Mutating a nanobody against a DjlA N-terminal domain protein

Target, a co-chaperone DjlA N-terminal domain-containing protein from Rhodobacterales: MPFILGALALLGAAYFWYSRMRGAADMAGELMEAAGDVRAAARRFGYKLRRKEHPVDGVEEPVVAAAGIAEAFISLDDLPTRGQRTGILQGLQKAYRVDLNGAEEAAVLGRWLVGQCGAPDAAISRIVKKLHSLGGQGALQPLLTVLDTAAGAEGGSLGPRQQEALAEISRRFGV

Starting nanobody: QVQLQESGGGLVQPGGSLRLSCAASGTDDPLIFLGWYRQAPGKERELVASILVGGTADYAESVEGRFTISRDNVKNTLYLQMNSLKPEDTAMYYCRDRVTGSWGQGTQVTVSS

The two are predicted to dock like this:
Amino acid sequence: MPFILGALALLGAAYFWYSRMRGAADMAGELMEAAGDVRAAARRFGYKLRRKEHPVDGVEEPVVAAAGIAEAFISLDDLPTRGQRTGILQGLQKAYRVDLNGAEEAAVLGRWLVGQCGAPDAAISRIVKKLHSLGGQGALQPLLTVLDTAAGAEGGSLGPRQQEALAEISRRFGV
Amino acid sequence: QVQLQESGGGLVQPGGSLRLSCAASGTDDPLIFLGWYRQAPGKERELVASILVGGTADYAESVEGRFTISRDNVKNTLYLQMNSLKPEDTAMYYCRDRVTGSWGQGTQVTVSS
């Protein structure tokens, strides 16, 4: 019996290490194909992508989730403007107390995440779920600050798809 | 169709106070992004204060510390408490639903001896 238990422990340890190495390789593969600025942003924000998980599941910091939602939000109805992109950076700095460089890196990683989701509305739906899991109800007000600042940069009203996305976000947070 | 109606404007002496109200109708849901704007004679319309559905507020530098924006989500009403009024605050004041872009018709505030 003792040598059987020892053998099972060794096989379990070997399988555990093998599974860890495969997960790391898959994670590195997807991220290694990303541009250098995306990889740098991923390192800054402790991004952790695992095998068989969606890239959004690797987000550890709410500021990255908020950046992704905002980047998708400004793409819903029309092409993003420079004013809207500047507004995202200003909103991120205000709501999450990051400097300009941190806001720019969060936006870079956020845009990459949106690209991993396909359409901007699908990106918002997935990333809002992740944001809610990271920060609960407390995540809503910082997100709304970013969206308000981004949309307000051009002085207009929200487009119809932006209005729908905002309604979905509000429902997720019970507002 | 969201509809907005301002009230509470008037003539007041410098140093005085006024409280503006904006009643929203045409929806049962709380409005997400609300704001007060003003337009003085010969000037562009400018944002005075904004408020999110959760209560987070932001103010123009010229009014910070003197004006307070608030909202009642049950009544669907937006407020602006204006204290320590100055002649420079004389303007037509508008509330706005920043989601749809809807404006109220405005309420005049005049600060004069």
């Amino acid at each position: 019996m003792p040598f059987i238990l020892g053998a099972l422990a060794l096989l379990g340890a070997a399988y555990f290490w093998y599974s860890r190495m495969r997960g790391a390789a898959d994670m590195a593969g997807e991220l290694m194909e990303a541009a250098g600025d995306v990889r740098a942003a991923a390192r800054r924000f402790g991004y952790k992508l695992r095998r068989k998980e969606h890239p959004v599941d690797g987000v550890e910091e709410p500021v990255v989730a908020a950046a992704g939602i905002a980047e998708a939000f400004i793409s819903l109805d029309d092409l993003p403007t420079r004013g809207q992109r500047t507004g995202i950076l200003q909103g991120l700095q205000k709501a999450y107390r990051v400097d300009l460089n941190g806001a720019e890196e969060a936006a870079v990683l956020g845009r990459w995440l949106v690209g991993q989701c396909g359409a901007p509305d699908a990106a918002i739906s997935r990333i809002v779920k992740k944001l809610h899991s990271l920060g609960g109800q407390g995540a809503l007000q910082p997100l709304l600050t970013v969206l308000d600042t981004a949309a307000g940069a051009e002085g207009g009203s929200l487009g119809p798809r932006q209005q729908e996305a905002l309604a979905e976000i509000s429902r997720r947070f019970g507002v | 169709q969201v509809q907005l109606q301002e009230s509470g404007g008037g003539l007041v002496q410098p140093g005085g106070s006024l409280r503006l109200s904006c009643a929203a109708s045409g929806t049962d849901d709380p409005l997400i992004f609300l704001g007060w704007y003003r337009q003085a004679p010969g000037k562009e319309r400018e944002l005075v204060a904004s408020i999110l559905v959760g209560g987070t507020a932001d103010y123009a530098e010229s009014v910070e510390g003197r004006f307070t924006i608030s909202r009642d989500n049950v009544k669907n009403t937006l407020y602006l408490q204006m204290n320590s009024l100055k002649p420079e605050d004389t303007a037509m004041y508008y509330c706005r639903d920043r989601v749809t872009g809807s404006w109220g018709q405005g309420t005049q505030v005049t600060v004069s001896s």

The site combines helical residues, including Lys94, Gln141, Leu144, Thr145, Asp148 and Leu166, with loop residues Gly155 to Leu158 and Val175. Numbering runs sequentially along each chain, with no antibody scheme. Below, Lys94 and residues from 140 upward are the target's, and all others are the nanobody's. Every structure and binding outcome here comes from computation, not measurement. Each mutant is made from and compared with the working design, the best so far.

1. Problem: In CDR1, Phe33 rests against the target's Leu144, Leu147, Asp148, Leu158 and Leu166, while Gly101 in CDR3 grazes Ser157. What do F33K and G101H do together? Solution: Predicted binding is greatly reduced, and no reliable pose emerges. Burying a lysine among leucines is probably costly, though the two mutations cannot be judged separately.

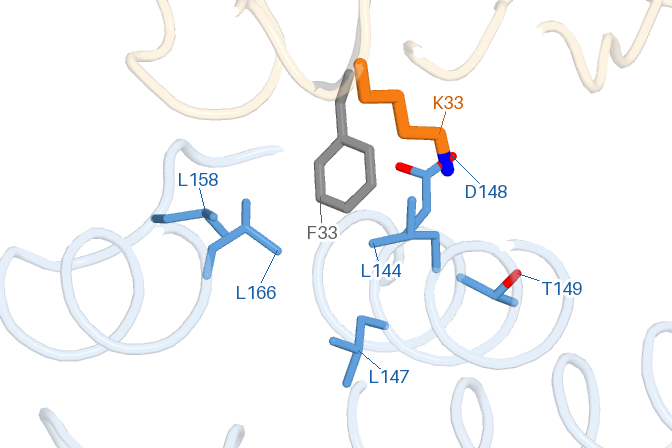
F33K laid onto the earlier pose near Leu144, Leu147, Asp148, Leu158 and Leu166, with the old side chain gray, the new one orange and target residues blue. Dashes in these pictures mark polar contacts in a single prediction; the text counts only contacts that most of the models share.

2. Problem: In CDR2, Gly54 brushes Gln141 and Thr56 hydrogen-bonds to it. How does a mutant with G54L and T56E fare? Solution: It is predicted to bind more tightly and becomes the working design. Leu54 packs against Leu140 and Gln141, while Glu56 lies along Gln141 and hydrogen-bonds to it and Thr145. The added nonpolar surface, the longer polar reach or both may be responsible.

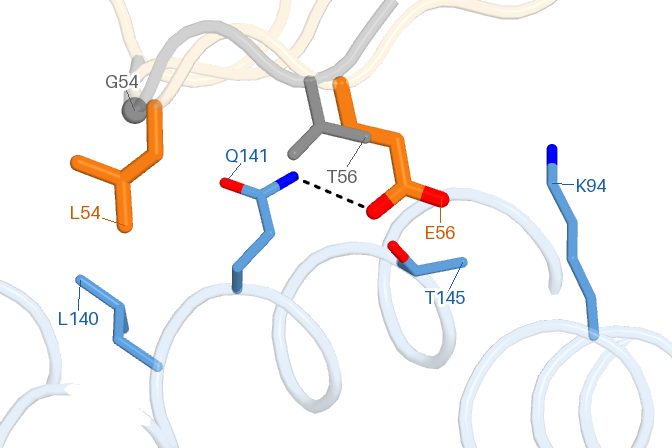
G54L and T56E with the target's Lys94, Leu140, Gln141 and Thr145.

3. Problem: Leu52 in CDR2 touches Gln141, Leu144, Thr145 and Asp148. Val99 in CDR3 pairs its backbone with Leu158 and nestles against Leu158, Gln163 and Leu166. What follows from L52Y with V99Y? Solution: The pair is predicted to be very harmful. The complex has no dependable pose, perhaps because the large rings crowd a close-fitting interface.

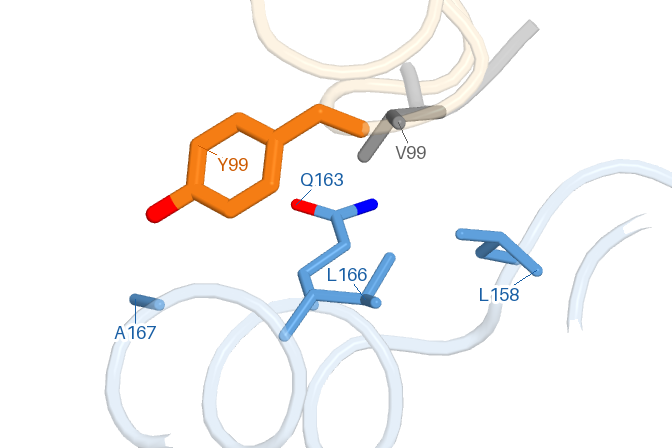
V99Y with the target's Leu158, Gln163, Leu166 and Ala167.

4. Problem: Glu56 hydrogen-bonds to Gln141 and Thr145. What is the effect of E56G? Solution: Predicted binding is sharply reduced. Glycine only skims Gln141, and Val53 loses contact with Val175. The glutamate's polar bonds likely help seat CDR2, and glycine may also loosen the loop.

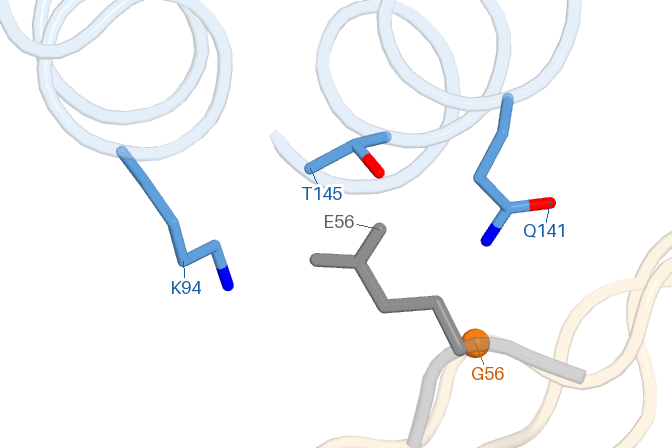
E56G with the target's Lys94, Gln141 and Thr145.

5. Problem: Leu52 lies against Gln141, Leu144, Thr145 and Asp148. What does L52Y do alone? Solution: This mutant is predicted to bind more weakly. Tyrosine keeps those neighbors and adds a hydrogen bond to Asp148, but Phe33 leaves Leu147, Leu54 leaves Gln141, and Glu56 loses its bond to Gln141. The ring seems to fit at its neighbors' expense. The larger loss in mutant 3 suggests that V99Y added harm of its own.

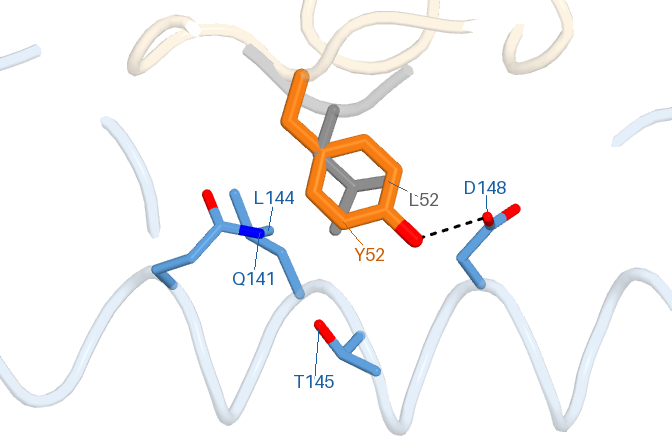
L52Y with the target's Gln141, Leu144, Thr145 and Asp148.

6. Problem: Phe33 reaches Asp148 and the leucine patch formed by Leu144, Leu147, Leu158 and Leu166. How does F33L compare? Solution: Predicted binding is reduced. Leu33 packs only against Asp148, and CDR2 loses contacts with Asp148, Val175 and Gln141. Leucine is suitably nonpolar but apparently too short to reach into the patch.

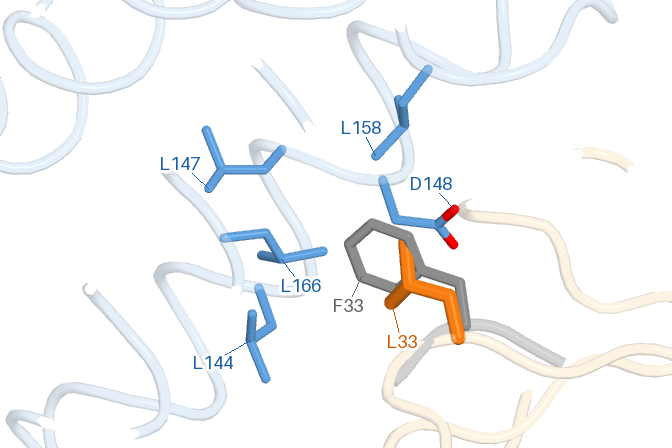
F33L with the target's Leu144, Leu147, Asp148, Leu158 and Leu166.

7. Problem: Phe33 sits among the same leucines, beside Asp148. What happens with F33W? Solution: The mutant is predicted to bind much more weakly. Tryptophan retains Leu147, Asp148 and Leu158 and gains Ala151, but misses Leu144 and Leu166. Its wider ring probably cannot settle where phenylalanine does, so shape matters as well as hydrophobicity.

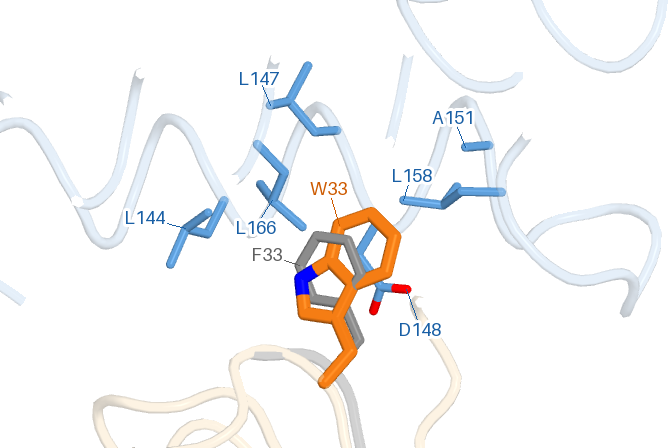
F33W with the target's Leu144, Leu147, Asp148, Ala151, Leu158 and Leu166.

8. Problem: Glu56 bonds to Gln141 and Thr145, and nearby Asp58 forms a salt bridge with Lys94. What do E56S and D58W do? Solution: Predicted binding is greatly reduced, and the nanobody docks differently. Ser56 now hydrogen-bonds to the backbone of Gly152 and Gly156 and touches Leu158, while Trp58 lies on Leu158 and Gln163. Removing both acidic side chains may release CDR2 from its original place.

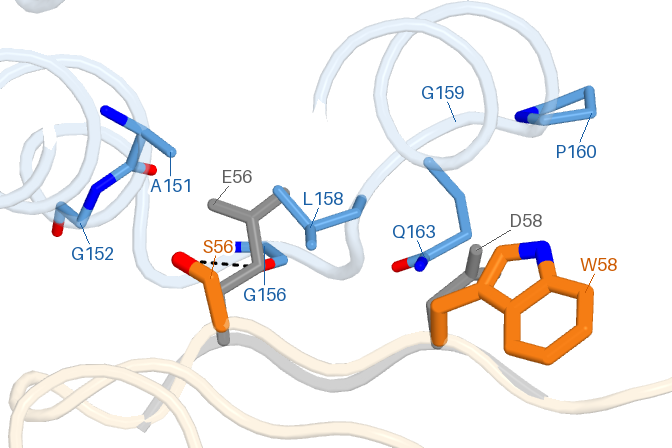
E56S and D58W, with the old binder laid onto the new pose, near Gly152, Gly156, Leu158 and Gln163.

9. Problem: Glu56 engages Gln141 and Thr145, and Arg98 in CDR3 is salt-bridged to Asp148. How does E56N with R98I fare? Solution: The combination is predicted to be very harmful and yields no trustworthy pose. Asparagine is shorter than glutamate and uncharged, and isoleucine cannot form a salt bridge. Either change could explain the loss.

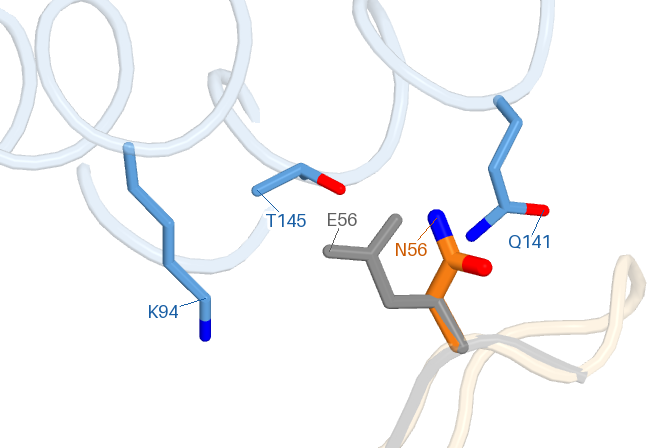
E56N laid onto the earlier pose, with the target's Lys94, Gln141 and Thr145.

10. Problem: Phe33 covers the leucine patch, while Thr100 in CDR3 lightly touches Ser157 and Gln163. What comes of F33S and T100N? Solution: Predicted binding is much reduced. Ser33 hydrogen-bonds to Asp148 but abandons the leucines, and Asn100 stays as peripheral as threonine. The missing ring is the likelier cause, although neither mutation is tested alone.

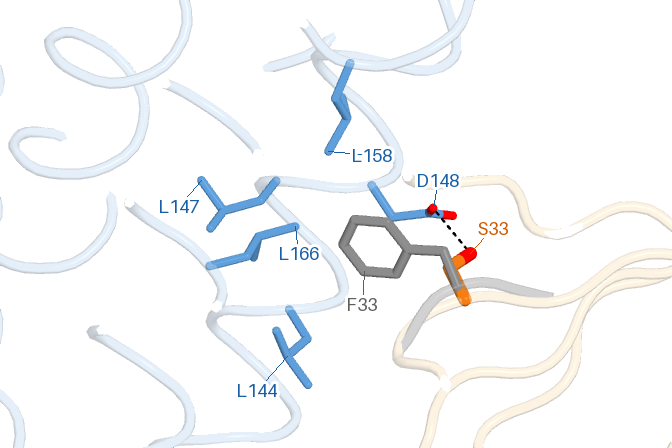
F33S with the target's Leu144, Leu147, Asp148, Leu158 and Leu166.

11. Problem: Leu52 packs against Leu144 and the polar Gln141, Thr145 and Asp148. What does L52H do? Solution: Predicted binding is improved, and this becomes the working design. Histidine still packs against Gln141, Leu144 and Thr145, and it hydrogen-bonds to Thr145 and the Gln141 backbone. Leu54 gains Leu144, and the Ala57 backbone bonds to Lys94. In exchange, Ile32 leaves Leu144, and Glu56 loses its Gln141 packing and Thr145 bond. A compact polar ring seems to suit this partly polar surface without tyrosine's bulk.

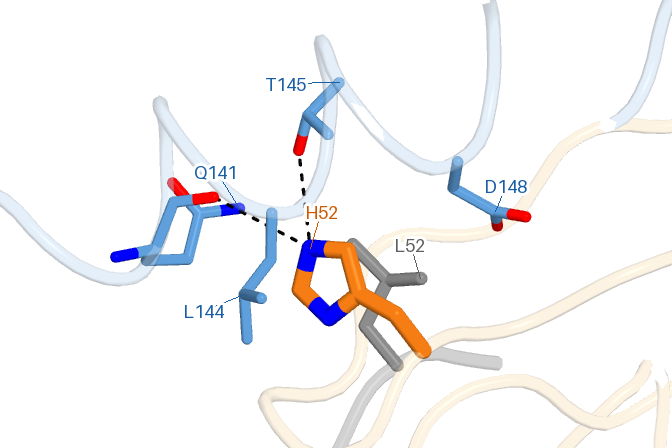
L52H with the target's Gln141, Leu144, Thr145 and Asp148.

12. Problem: Arg98 pairs its charge with Asp148. What is the effect of R98H? Solution: The mutant is predicted to bind far more weakly. His98 only grazes Asp148 and Gly156 to Leu158. Contacts of Phe33 with Leu158, His52 with Thr145 and Ala57 with Lys94 are lost, despite gains for Glu56 on Gln141 and Arg96 on the Gly156 backbone. Shorter and mostly neutral, histidine probably cannot replace the salt bridge.

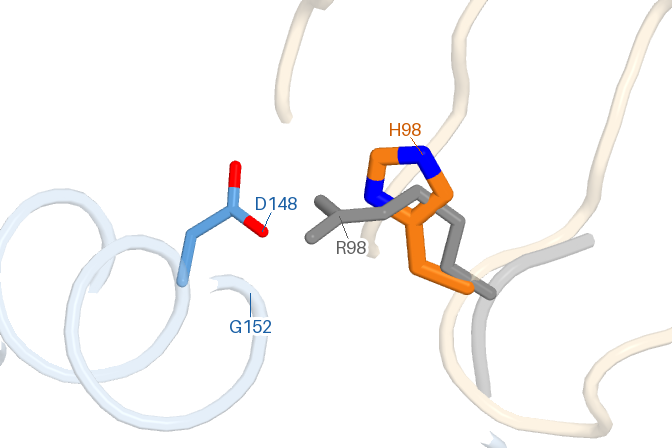
R98H with the target's Asp148 and Gly152.

13. Problem: Val53 in CDR2 leans on the target's Val175. How does V53L fare? Solution: The mutation is predicted to be helpful and joins the working design. Leu53 keeps Val175 and also reaches Leu144. Its extra length likely buries more nonpolar surface.

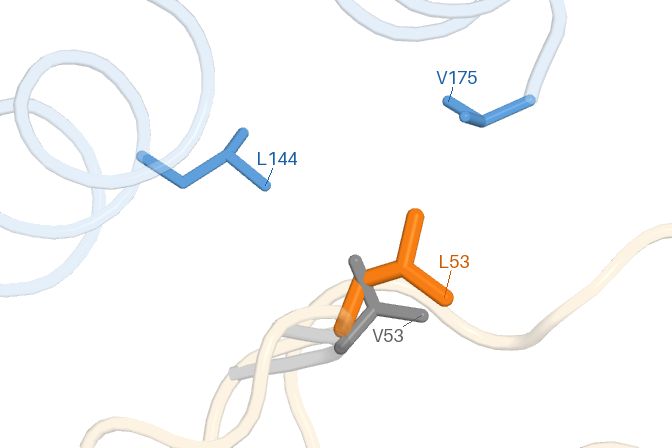
V53L with the target's Leu144 and Val175.

14. Problem: Phe33 occupies the leucine patch, and His52 bonds to Gln141 and Thr145 while touching Leu144. What do F33L and H52S do together? Solution: Predicted binding is greatly reduced. Leu33 again touches only Asp148, and Ser52 offers just a hydrogen bond to Gln141. Leu54 leaves Leu144, and Glu56 trades the salt bridge it now makes with Lys94 for packing against Gln141. F33L was unfavorable alone in an earlier design, and shrinking residue 52 probably compounds the loss.

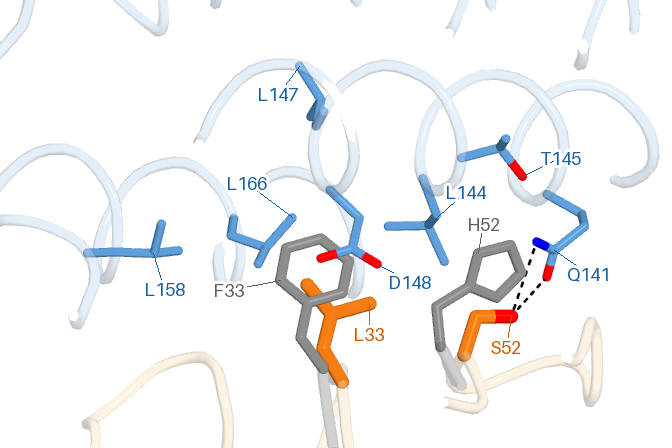
F33L and H52S with the target's Gln141, Leu144, Thr145, Leu147, Asp148, Leu158 and Leu166.

15. Problem: His52 packs against Gln141, Leu144 and Thr145, with hydrogen bonds to Thr145 and the Gln141 backbone. What happens with H52L now that residue 53 is leucine? Solution: The mutation is predicted to be very harmful. Leu52 touches Leu144, Thr145 and Asp148 but cannot make histidine's hydrogen bonds. Ile32 regains Leu144 and Glu56 packs against Gln141, yet Leu54 loses Leu144 and Glu56 loses Lys94. As in mutant 11, histidine appears to help position the surrounding loop.

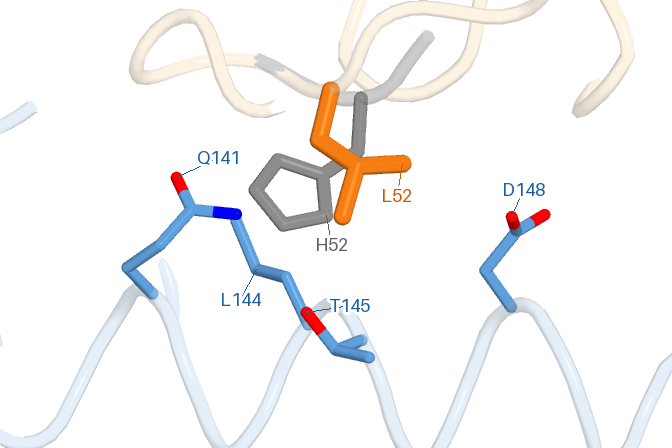
H52L with the target's Gln141, Leu144, Thr145 and Asp148.

The best design overall is mutant 13, carrying L52H, V53L, G54L and T56E. It is predicted to bind much more tightly than the starting nanobody, with a confidently modelled interface.

Final sequence: QVQLQESGGGLVQPGGSLRLSCAASGTDDPLIFLGWYRQAPGKERELVASIHLLGEADYAESVEGRFTISRDNVKNTLYLQMNSLKPEDTAMYYCRDRVTGSWGQGTQVTVSS

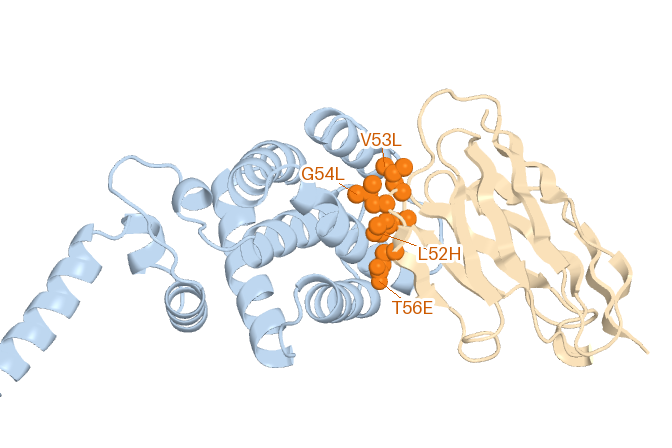
The whole final complex, with the target pale blue, the binder pale orange and side chains that differ from the start as orange spheres.

For this target, the predictions favor phenylalanine at binder position 33 to fill the leucine patch, and a long, positive arginine at 98 to meet Asp148. In CDR2 they favor a compact hydrogen-bonding histidine at 52 for Gln141 and Thr145, leucine at 53 for Leu144 and Val175, and glutamate at 56 for Gln141 and Lys94. Leu54 covers Leu140, Gln141 and Leu144, though it was never tested apart from Glu56. Ile32 on Leu166, Arg96 on the Gly155 backbone and a small nonpolar Val99 beside Leu158 complete the modelled interface.

The predictions disfavor smaller, larger or polar replacements at 33, tyrosine or a return to leucine at 52, and loss of the charged side chains at 56 and 98. Tyrosine at 99 is also suspect. A new hydrogen bond appears to pay only when the surrounding packing largely survives.